The target was a ferredoxin from Clostridium, possibly a single domain of it. Its binding site combined a stretch of β-strand with a neighboring helix, and the binder was a nanobody.

Target sequence: MKSSIKVINLNNKKVISNIRSALANKNGIIACEIKATQGTIDVIYDEHYIKEEEILDTIENLGYSTI

Starting nanobody: QVQLQESGGGSVQPGGSLTLSCAASGYEYEIIEMGWFRQAPGKENEGVAAIGTGDGSTTYADSVKGRFTISRDNAKDTVYLRMNSLKPEDTAIYYCASDEYDPSGLTYRFYWGQGTQVTVSS

In silico complex, binder last:
Amino acid sequence: MKSSIKVINLNNKKVISNIRSALANKNGIIACEIKATQGTIDVIYDEHYIKEEEILDTIENLGYSTI
Amino acid sequence: QVQLQESGGGSVQPGGSLTLSCAASGYEYEIIEMGWFRQAPGKENEGVAAIGTGDGSTTYADSVKGRFTISRDNAKDTVYLRMNSLKPEDTAIYYCASDEYDPSGLTYRFYWGQGTQVTVSS
């Protein structure tokens, strides 16, 4: 599965690093591309292990807003 | 598409040694960091070791300090994890990970390999 998620204020190295670390701890995340200029995160994941809702919750629990 | 190929896993007795390697291919931009994660049965993923390509800095989990050494060749394509004094607690699937950076788009790409099994048992 692939999801494209917009994240507000995705232009700070610390924000990007926090998101990478949180996603790395989740089962089922295969790859992640963070496009700071577009404010988007593209995630490739195994839907058997993780759903898009959990990915969104992971980002939001760090204090960042998703659209 | 970046591909990470882990190798070097296997079975050893406690106190033994193994060296894992991870070859990266298919990258379009600069790899800025490579490292290893592991997942033991029934546990969450744990970061094990990482090495930065720019300054060569290394980080290790407290559980492996003094026993594991991460290194990278100068060509930036392969990273190694030398594991000494292995314990049964080190039994896990070990995953290579890499970070690419494209400054033109301020784009970070993170990839995880498919894993190699390490088993430490008497």
């Amino acid at each position: 599965m692939k999801s494209s998620i917009k994240v507000i204020n995705l232009n700070n190295k610390k924000v990007i690093s926090n998101i990478r670390s949180a996603l790395a701890n989740k089962n089922g995340i295969i790859a992640c591309e963070i496009k700071a200029t577009q404010g988007t995160i593209d995630v490739i994941y195994d839907e058997h292990y993780i759903k898009e809702e959990e990915i969104l919750d992971t980002i939001e629990n760090l204090g960042y807003s998703t659209i | 598409q970046v591909q990470l190929q882990e190798s070097g896993g296997g079975s050893v007795q406690p106190g033994g040694s193994l060296t894992l390697s991870c070859a990266a291919s298919g990258y379009e931009y600069e790899i800025i960091e490579m490292g290893w994660f592991r997942q033991a049965p029934g546990k969450e993923n744990e970061g094990v070791a990482a090495i930065g390509t720019g300054d060569g800095s290394t980080t290790y989990a407290d559980s492996v300090k003094g026993r594991f050494t991460i290194s990278r060749d100068n060509a930036k394509d392969t990273v190694y994890l030398r594991m000494n004094s292995l314990k049964p607690e080190d039994t896990a699937i070990y995953y290579c990970a890499s970070d690419e950076y494209d400054p033109s788009g301020l784009t970070y790409r993170f990839y995880w390999g498919q894993g190699t099994q390490v088993t430490v048992s008497s």

Every structure here, like every gain, loss or tie, was a computational estimate and not a measurement. Residues are numbered sequentially along each chain, not by an antibody scheme, and all mutations were in the binder.

At the start, the binder's CDR3 loop ran alongside the target strand. Binder Leu106, Tyr108, Phe110 and the adjoining framework residue Trp112 made backbone hydrogen bonds with target Ala36, Ile34, Cys32 and Ile30, respectively. Binder Glu33 and Asp99 formed salt bridges with Arg20 on the target helix. Each mutant was built on, and compared with, the best design so far, called the working design.

For p.Tyr108Arg with p.Phe110Trp, far weaker binding was computed. Tyr108 had rested against target Ile16, and Phe110 against target Arg20, Cys32 and Ile34. The mutant could not be placed reliably. Added charge and bulk may have suited this largely nonpolar patch poorly.

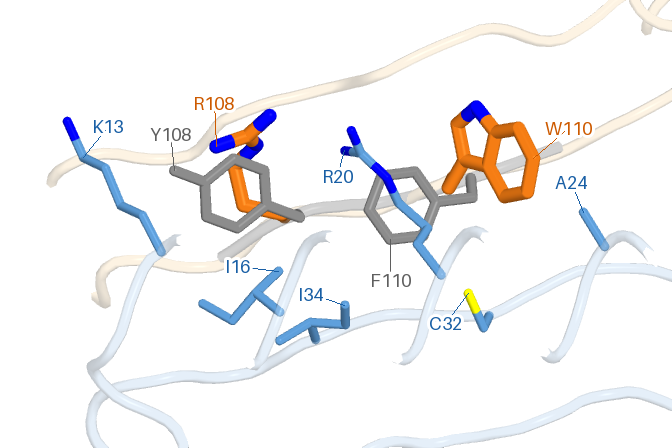
The mutations p.Tyr108Arg and p.Phe110Trp near target Ile16, Arg20, Cys32 and Ile34, with old side chains gray, new ones orange and target residues blue. Throughout, dashed lines are the polar contacts of just the one model drawn; the text counts only contacts that most of the models share.

The next change, p.Thr107Gly with p.Arg109Pro, left the predicted hold far looser. Both original residues had touched target Glu33, Arg109 through a salt bridge, and no dependable complex emerged without them. Flexible glycine and ring-constrained proline are poor strand formers, so they may have disturbed the backbone pairing.

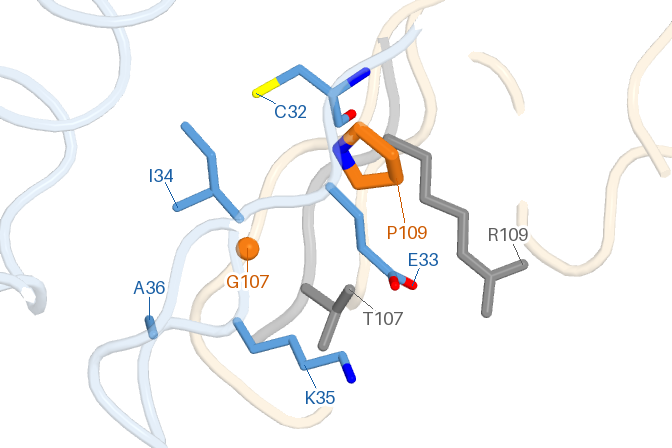
The p.Thr107Gly and p.Arg109Pro mutant laid onto the earlier design's pose, beside target Cys32 to Ala36.

For the binder carrying p.Ile32Glu and p.Arg109Tyr, modelled association was strongly disfavored relative to the working design. Ile32, in CDR1, had made no lasting target contact, whereas Arg109 had paired with target Glu33. The mutant's placement was uncertain, and neither mutation could be blamed alone.

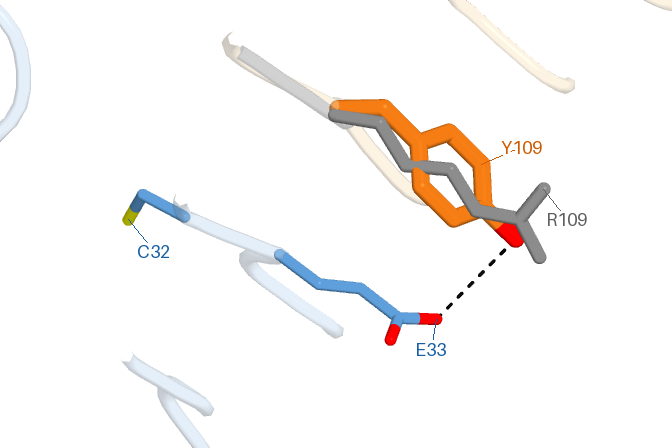
The mutation p.Arg109Tyr beside target Cys32 and Glu33.

Combining p.Glu33His with p.Phe110Tyr was likely a large setback. The first removed a CDR1 acid that had paired with target Arg20, and the second added a hydroxyl to a ring lying against target Cys32 and Ile34. Either could have been costly, but there was no trustworthy structure to consult.

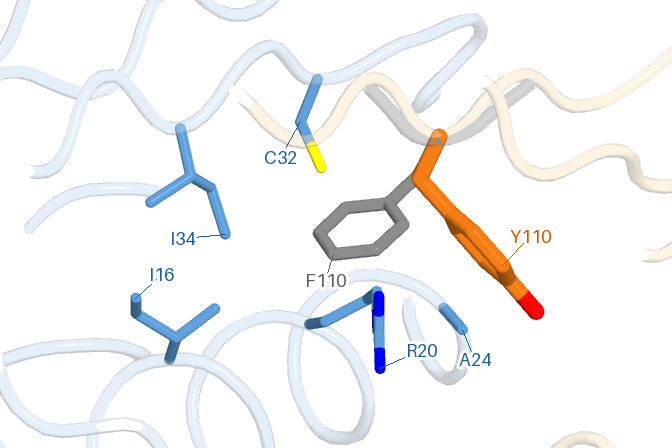
The mutation p.Phe110Tyr among target Ile16, Arg20, Cys32 and Ile34.

Tighter binding was computed for p.Leu106Asn with p.Thr107Ile. Leu106 had leaned on target Thr37, whereas Asn106 hydrogen-bonded to target Asn11 and Thr37 and kept the backbone bond. Ile107 retained the contact with target Glu33 and also reached target Lys35. Together these gains apparently outweighed a lost hydrogen bond from the binder's Gly105 backbone to target Thr37. This mutant became the working design.

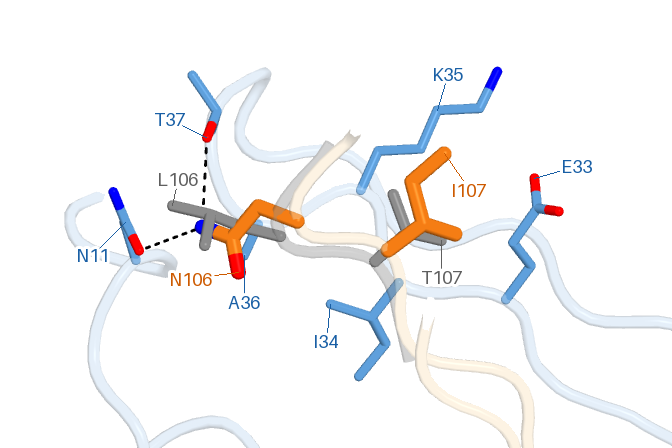
The mutations p.Leu106Asn and p.Thr107Ile near target Asn11, Glu33, Lys35 and Thr37.

With p.Asn106Asp and p.Ile107Thr, the predicted hold loosened. Asp106 lay against target Ala36 and kept its backbone bond, but lost the hydrogen bonds to target Asn11 and Thr37, perhaps because a carboxylate cannot donate them as an amide can. Thr107 no longer reached target Lys35.

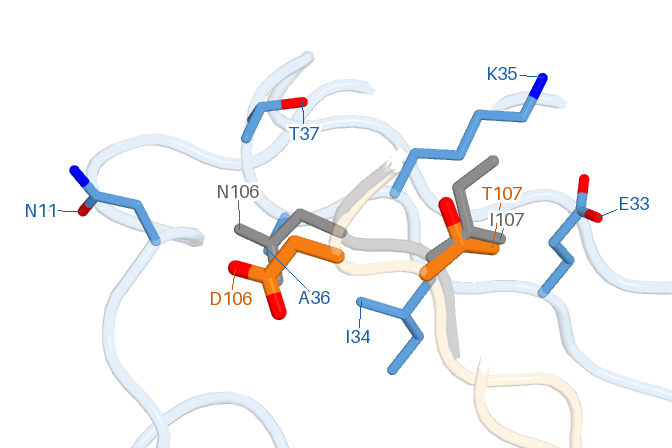
The mutations p.Asn106Asp and p.Ile107Thr near target Asn11, Lys35, Ala36 and Thr37.

Association was predicted to be strongly disfavored for the mutant carrying p.Asp99Glu and p.Ile107Ser. Glu99 kept the salt bridge to target Arg20, and Ser107 kept isoleucine's partners while adding a hydrogen bond to target Glu33. Elsewhere, however, Asn106 lost its bonds to target Asn11 and Thr37, and Phe110 lost a contact it had acquired with target Ile16. The loop may have shifted as a whole.

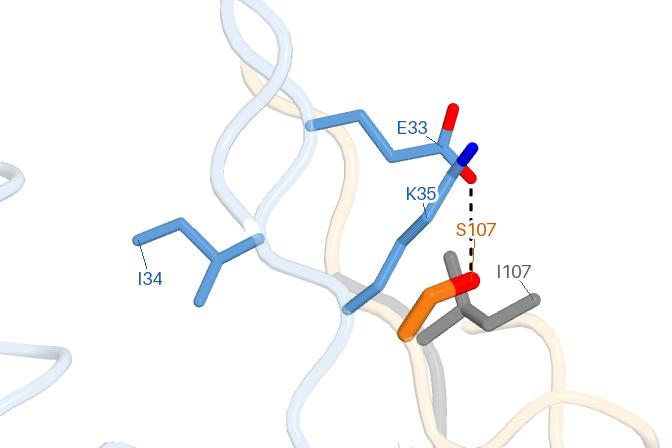
The mutation p.Ile107Ser beside target Glu33, Ile34 and Lys35.

The pair p.Asp99Leu and p.Asn106Ile was likely a major step back. No reliable arrangement was found. Hydrocarbon side chains could supply neither the salt bridge to target Arg20 nor the hydrogen bonds to target Asn11 and Thr37, which plausibly explained the loss.

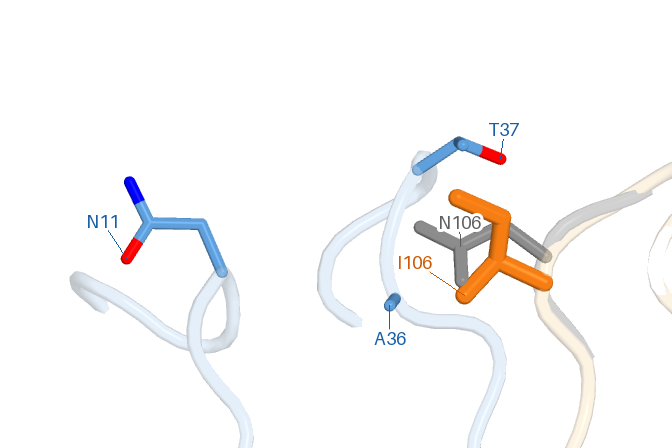
The mutation p.Asn106Ile near target Asn11, Ala36 and Thr37.

When p.Tyr108Arg and p.Phe110Trp were tried on the current working design, computed binding was again far weaker. The original rings had covered target Ile16, Arg20, Cys32 and Ile34, and the mutant had no credible placement. The gains at binder positions 106 and 107 evidently could not compensate.

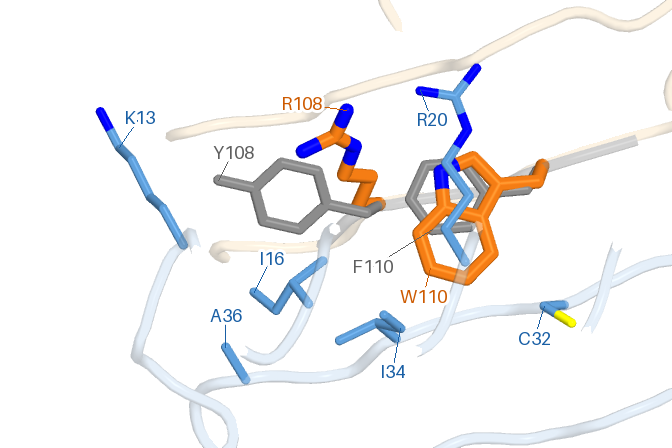
The mutations p.Tyr108Arg and p.Phe110Trp near target Lys13, Ile16, Arg20 and Ile34.

Introducing p.Asn106Asp with p.Tyr108Asn made the predicted hold much looser. Both backbone bonds survived, but Asp106 lost the links to target Asn11 and Thr37, and Asn108 lost the packing against target Ile16. Backbone pairing thus seemed to need support from the side chains.

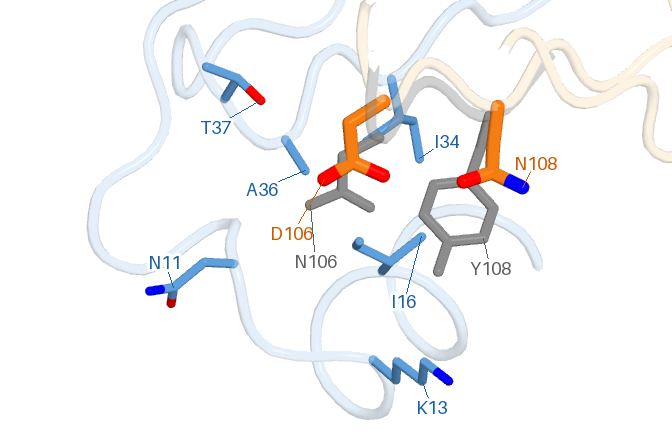
The mutations p.Asn106Asp and p.Tyr108Asn near target Asn11, Ile16, Ile34 and Thr37.

For the binder carrying p.Ala97Gly and p.Tyr111Met, modelled association was about on par with the working design, which was retained. Position 97 had no steady target contact either way, and Met111 took over tyrosine's contact with target Ala31. Binder Tyr29 gained a hydrogen bond to target Glu33, while binder Glu28 brought a like charge near it. Binder Phe37 and Arg109 stopped packing against target Ala24 and Glu33, respectively. These shifts may have cancelled out.

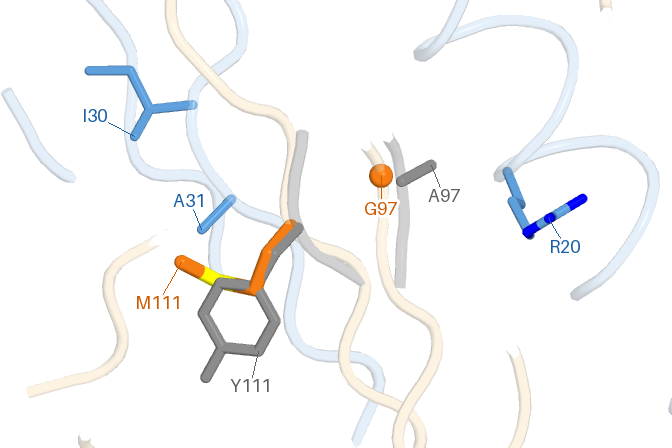
The mutations p.Ala97Gly and p.Tyr111Met with target Arg20, Ile30 and Ala31.

Pairing p.Gly105Arg with p.Tyr111Ala was likely an improvement, and both were carried forward. Arg105, like the glycine, only grazed target Thr37. Ala111 merely brushed target Ile30 and Ala31, and binder Phe37 lost its contact with target Ala24. The contacts did not explain the gain.

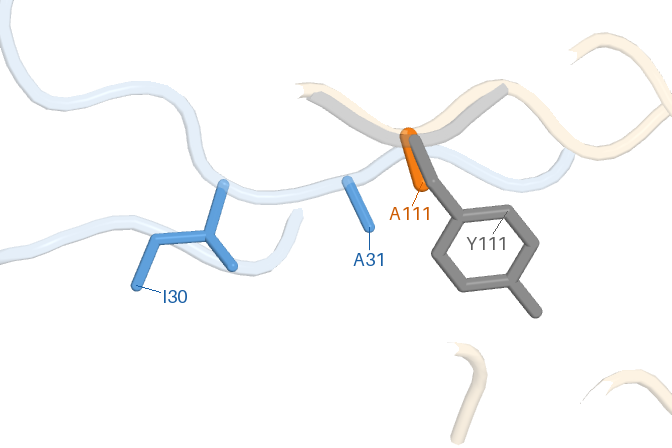
The mutation p.Tyr111Ala beside target Ile30 and Ala31.

For p.Ile107Val with p.Tyr108Arg, much weaker binding was computed, with no dependable structure. Valine shortened the side chain that had spanned target Glu33 and Lys35, and arginine replaced the ring on target Ile16. Every mutant containing Arg108 had fared badly, though always alongside a second mutation.

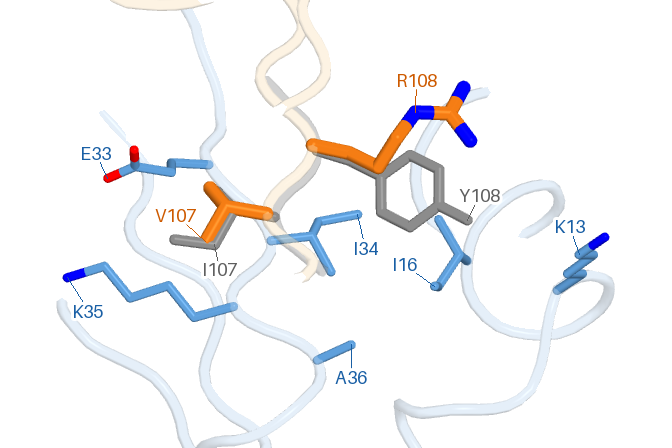
The mutations p.Ile107Val and p.Tyr108Arg near target Lys13, Ile16, Glu33 and Lys35.

After p.Asp99Ile and p.Arg109Thr, the expected hold was far looser. The old residues had formed salt bridges with target Arg20 and Glu33, respectively, which their neutral replacements could not do. The mutant could not be positioned with confidence, and each mutation's share of the loss remained unknown.

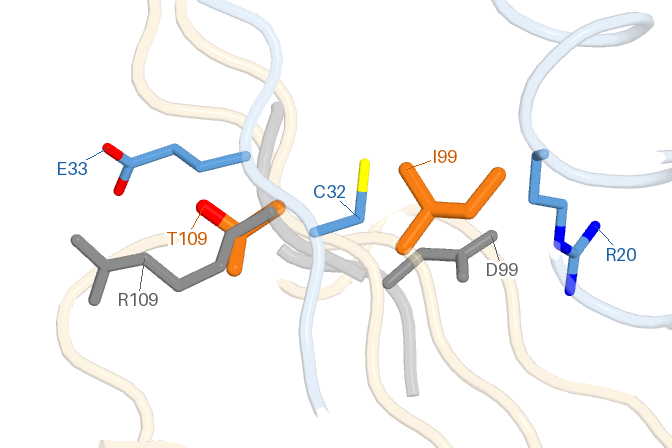
The mutations p.Asp99Ile and p.Arg109Thr with target Arg20, Cys32 and Glu33.

With p.Tyr29Phe and p.Tyr108Val, predicted association was heavily disfavored. Phe29 lacked the hydroxyl of Tyr29, which in the working design hydrogen-bonded to target Glu33. Val108, though nonpolar, may have been too short to cover target Ile16. The modelled complex was too uncertain to confirm either idea.

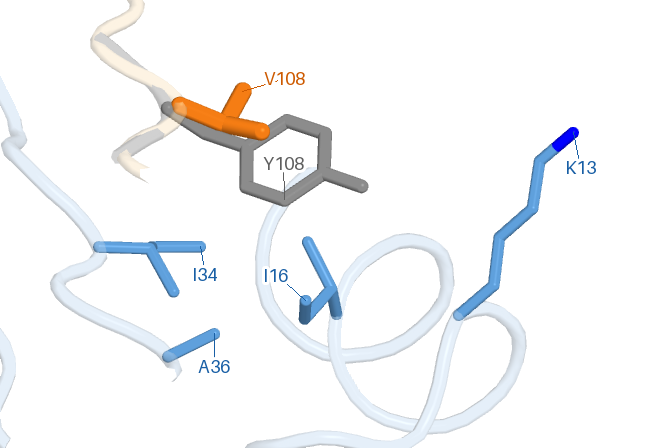
The mutation p.Tyr108Val near target Lys13, Ile16, Ile34 and Ala36.

The combination of p.Asp55Ile and p.Arg109Tyr was likely an improvement, and it became the working design. Position 55, in CDR2, had no lasting target contact before or after. Tyr109 traded the salt bridge with target Glu33 for packing against target Ala31 and Glu33. The same tyrosine had fared badly alongside p.Ile32Glu, which suggested that the partner mutation or the surrounding design made the difference.

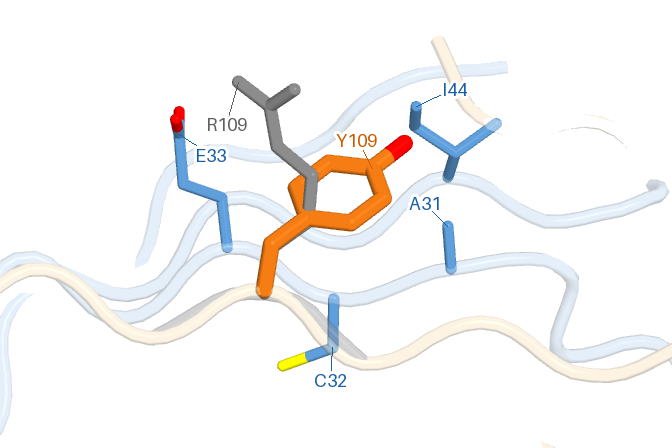
The mutation p.Arg109Tyr near target Ala31, Cys32, Glu33 and Ile44.

This last mutant was the best overall, carrying p.Asp55Ile, p.Gly105Arg, p.Leu106Asn, p.Thr107Ile, p.Arg109Tyr and p.Tyr111Ala. It was predicted to bind far better than the starting nanobody, and its interface was modelled with confidence.

Final nanobody: QVQLQESGGGSVQPGGSLTLSCAASGYEYEIIEMGWFRQAPGKENEGVAAIGTGIGSTTYADSVKGRFTISRDNAKDTVYLRMNSLKPEDTAIYYCASDEYDPSRNIYYFAWGQGTQVTVSS

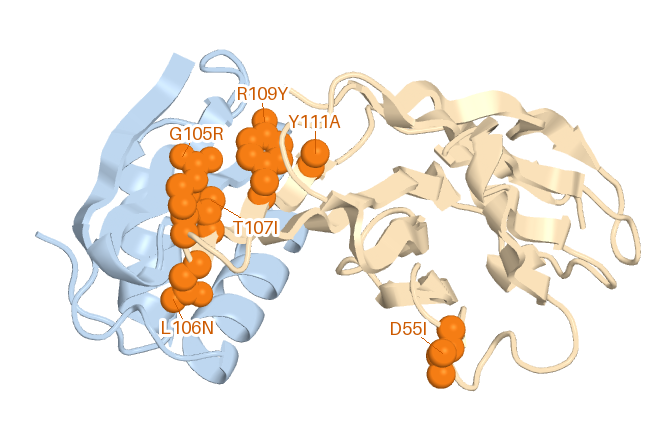
The whole final complex, with the target pale blue, the binder pale orange and side chains that differ from the start as orange spheres.

Overall, the predictions favored a binder that paired its backbone with the target strand through positions 106, 108, 110 and 112. They favored an amide at 106 for target Asn11 and Thr37, together with isoleucine at 107 across target Glu33 and Lys35. Aromatic residues supplied much of the packing: Tyr108 on target Ile16, Phe110 on target Ile16, Arg20 and Ile34, and the never-mutated Trp112 on target Ala24 and Ile29 to Cys32. Around them, binder Asp99 paired with target Arg20, Tyr29 bonded to target Glu33, and framework Asn45 bonded to target Ala24 and Asn25. Binder position 109 could carry an aromatic ring in place of a positive charge, and 111 needed no large side chain.

The predictions disfavored mutants that lost the ring at 108, enlarged Phe110, replaced Asp99 or Asn106, or put glycine and proline into the paired strand. Because mutations always came in pairs, each of these single-position preferences remained an inference.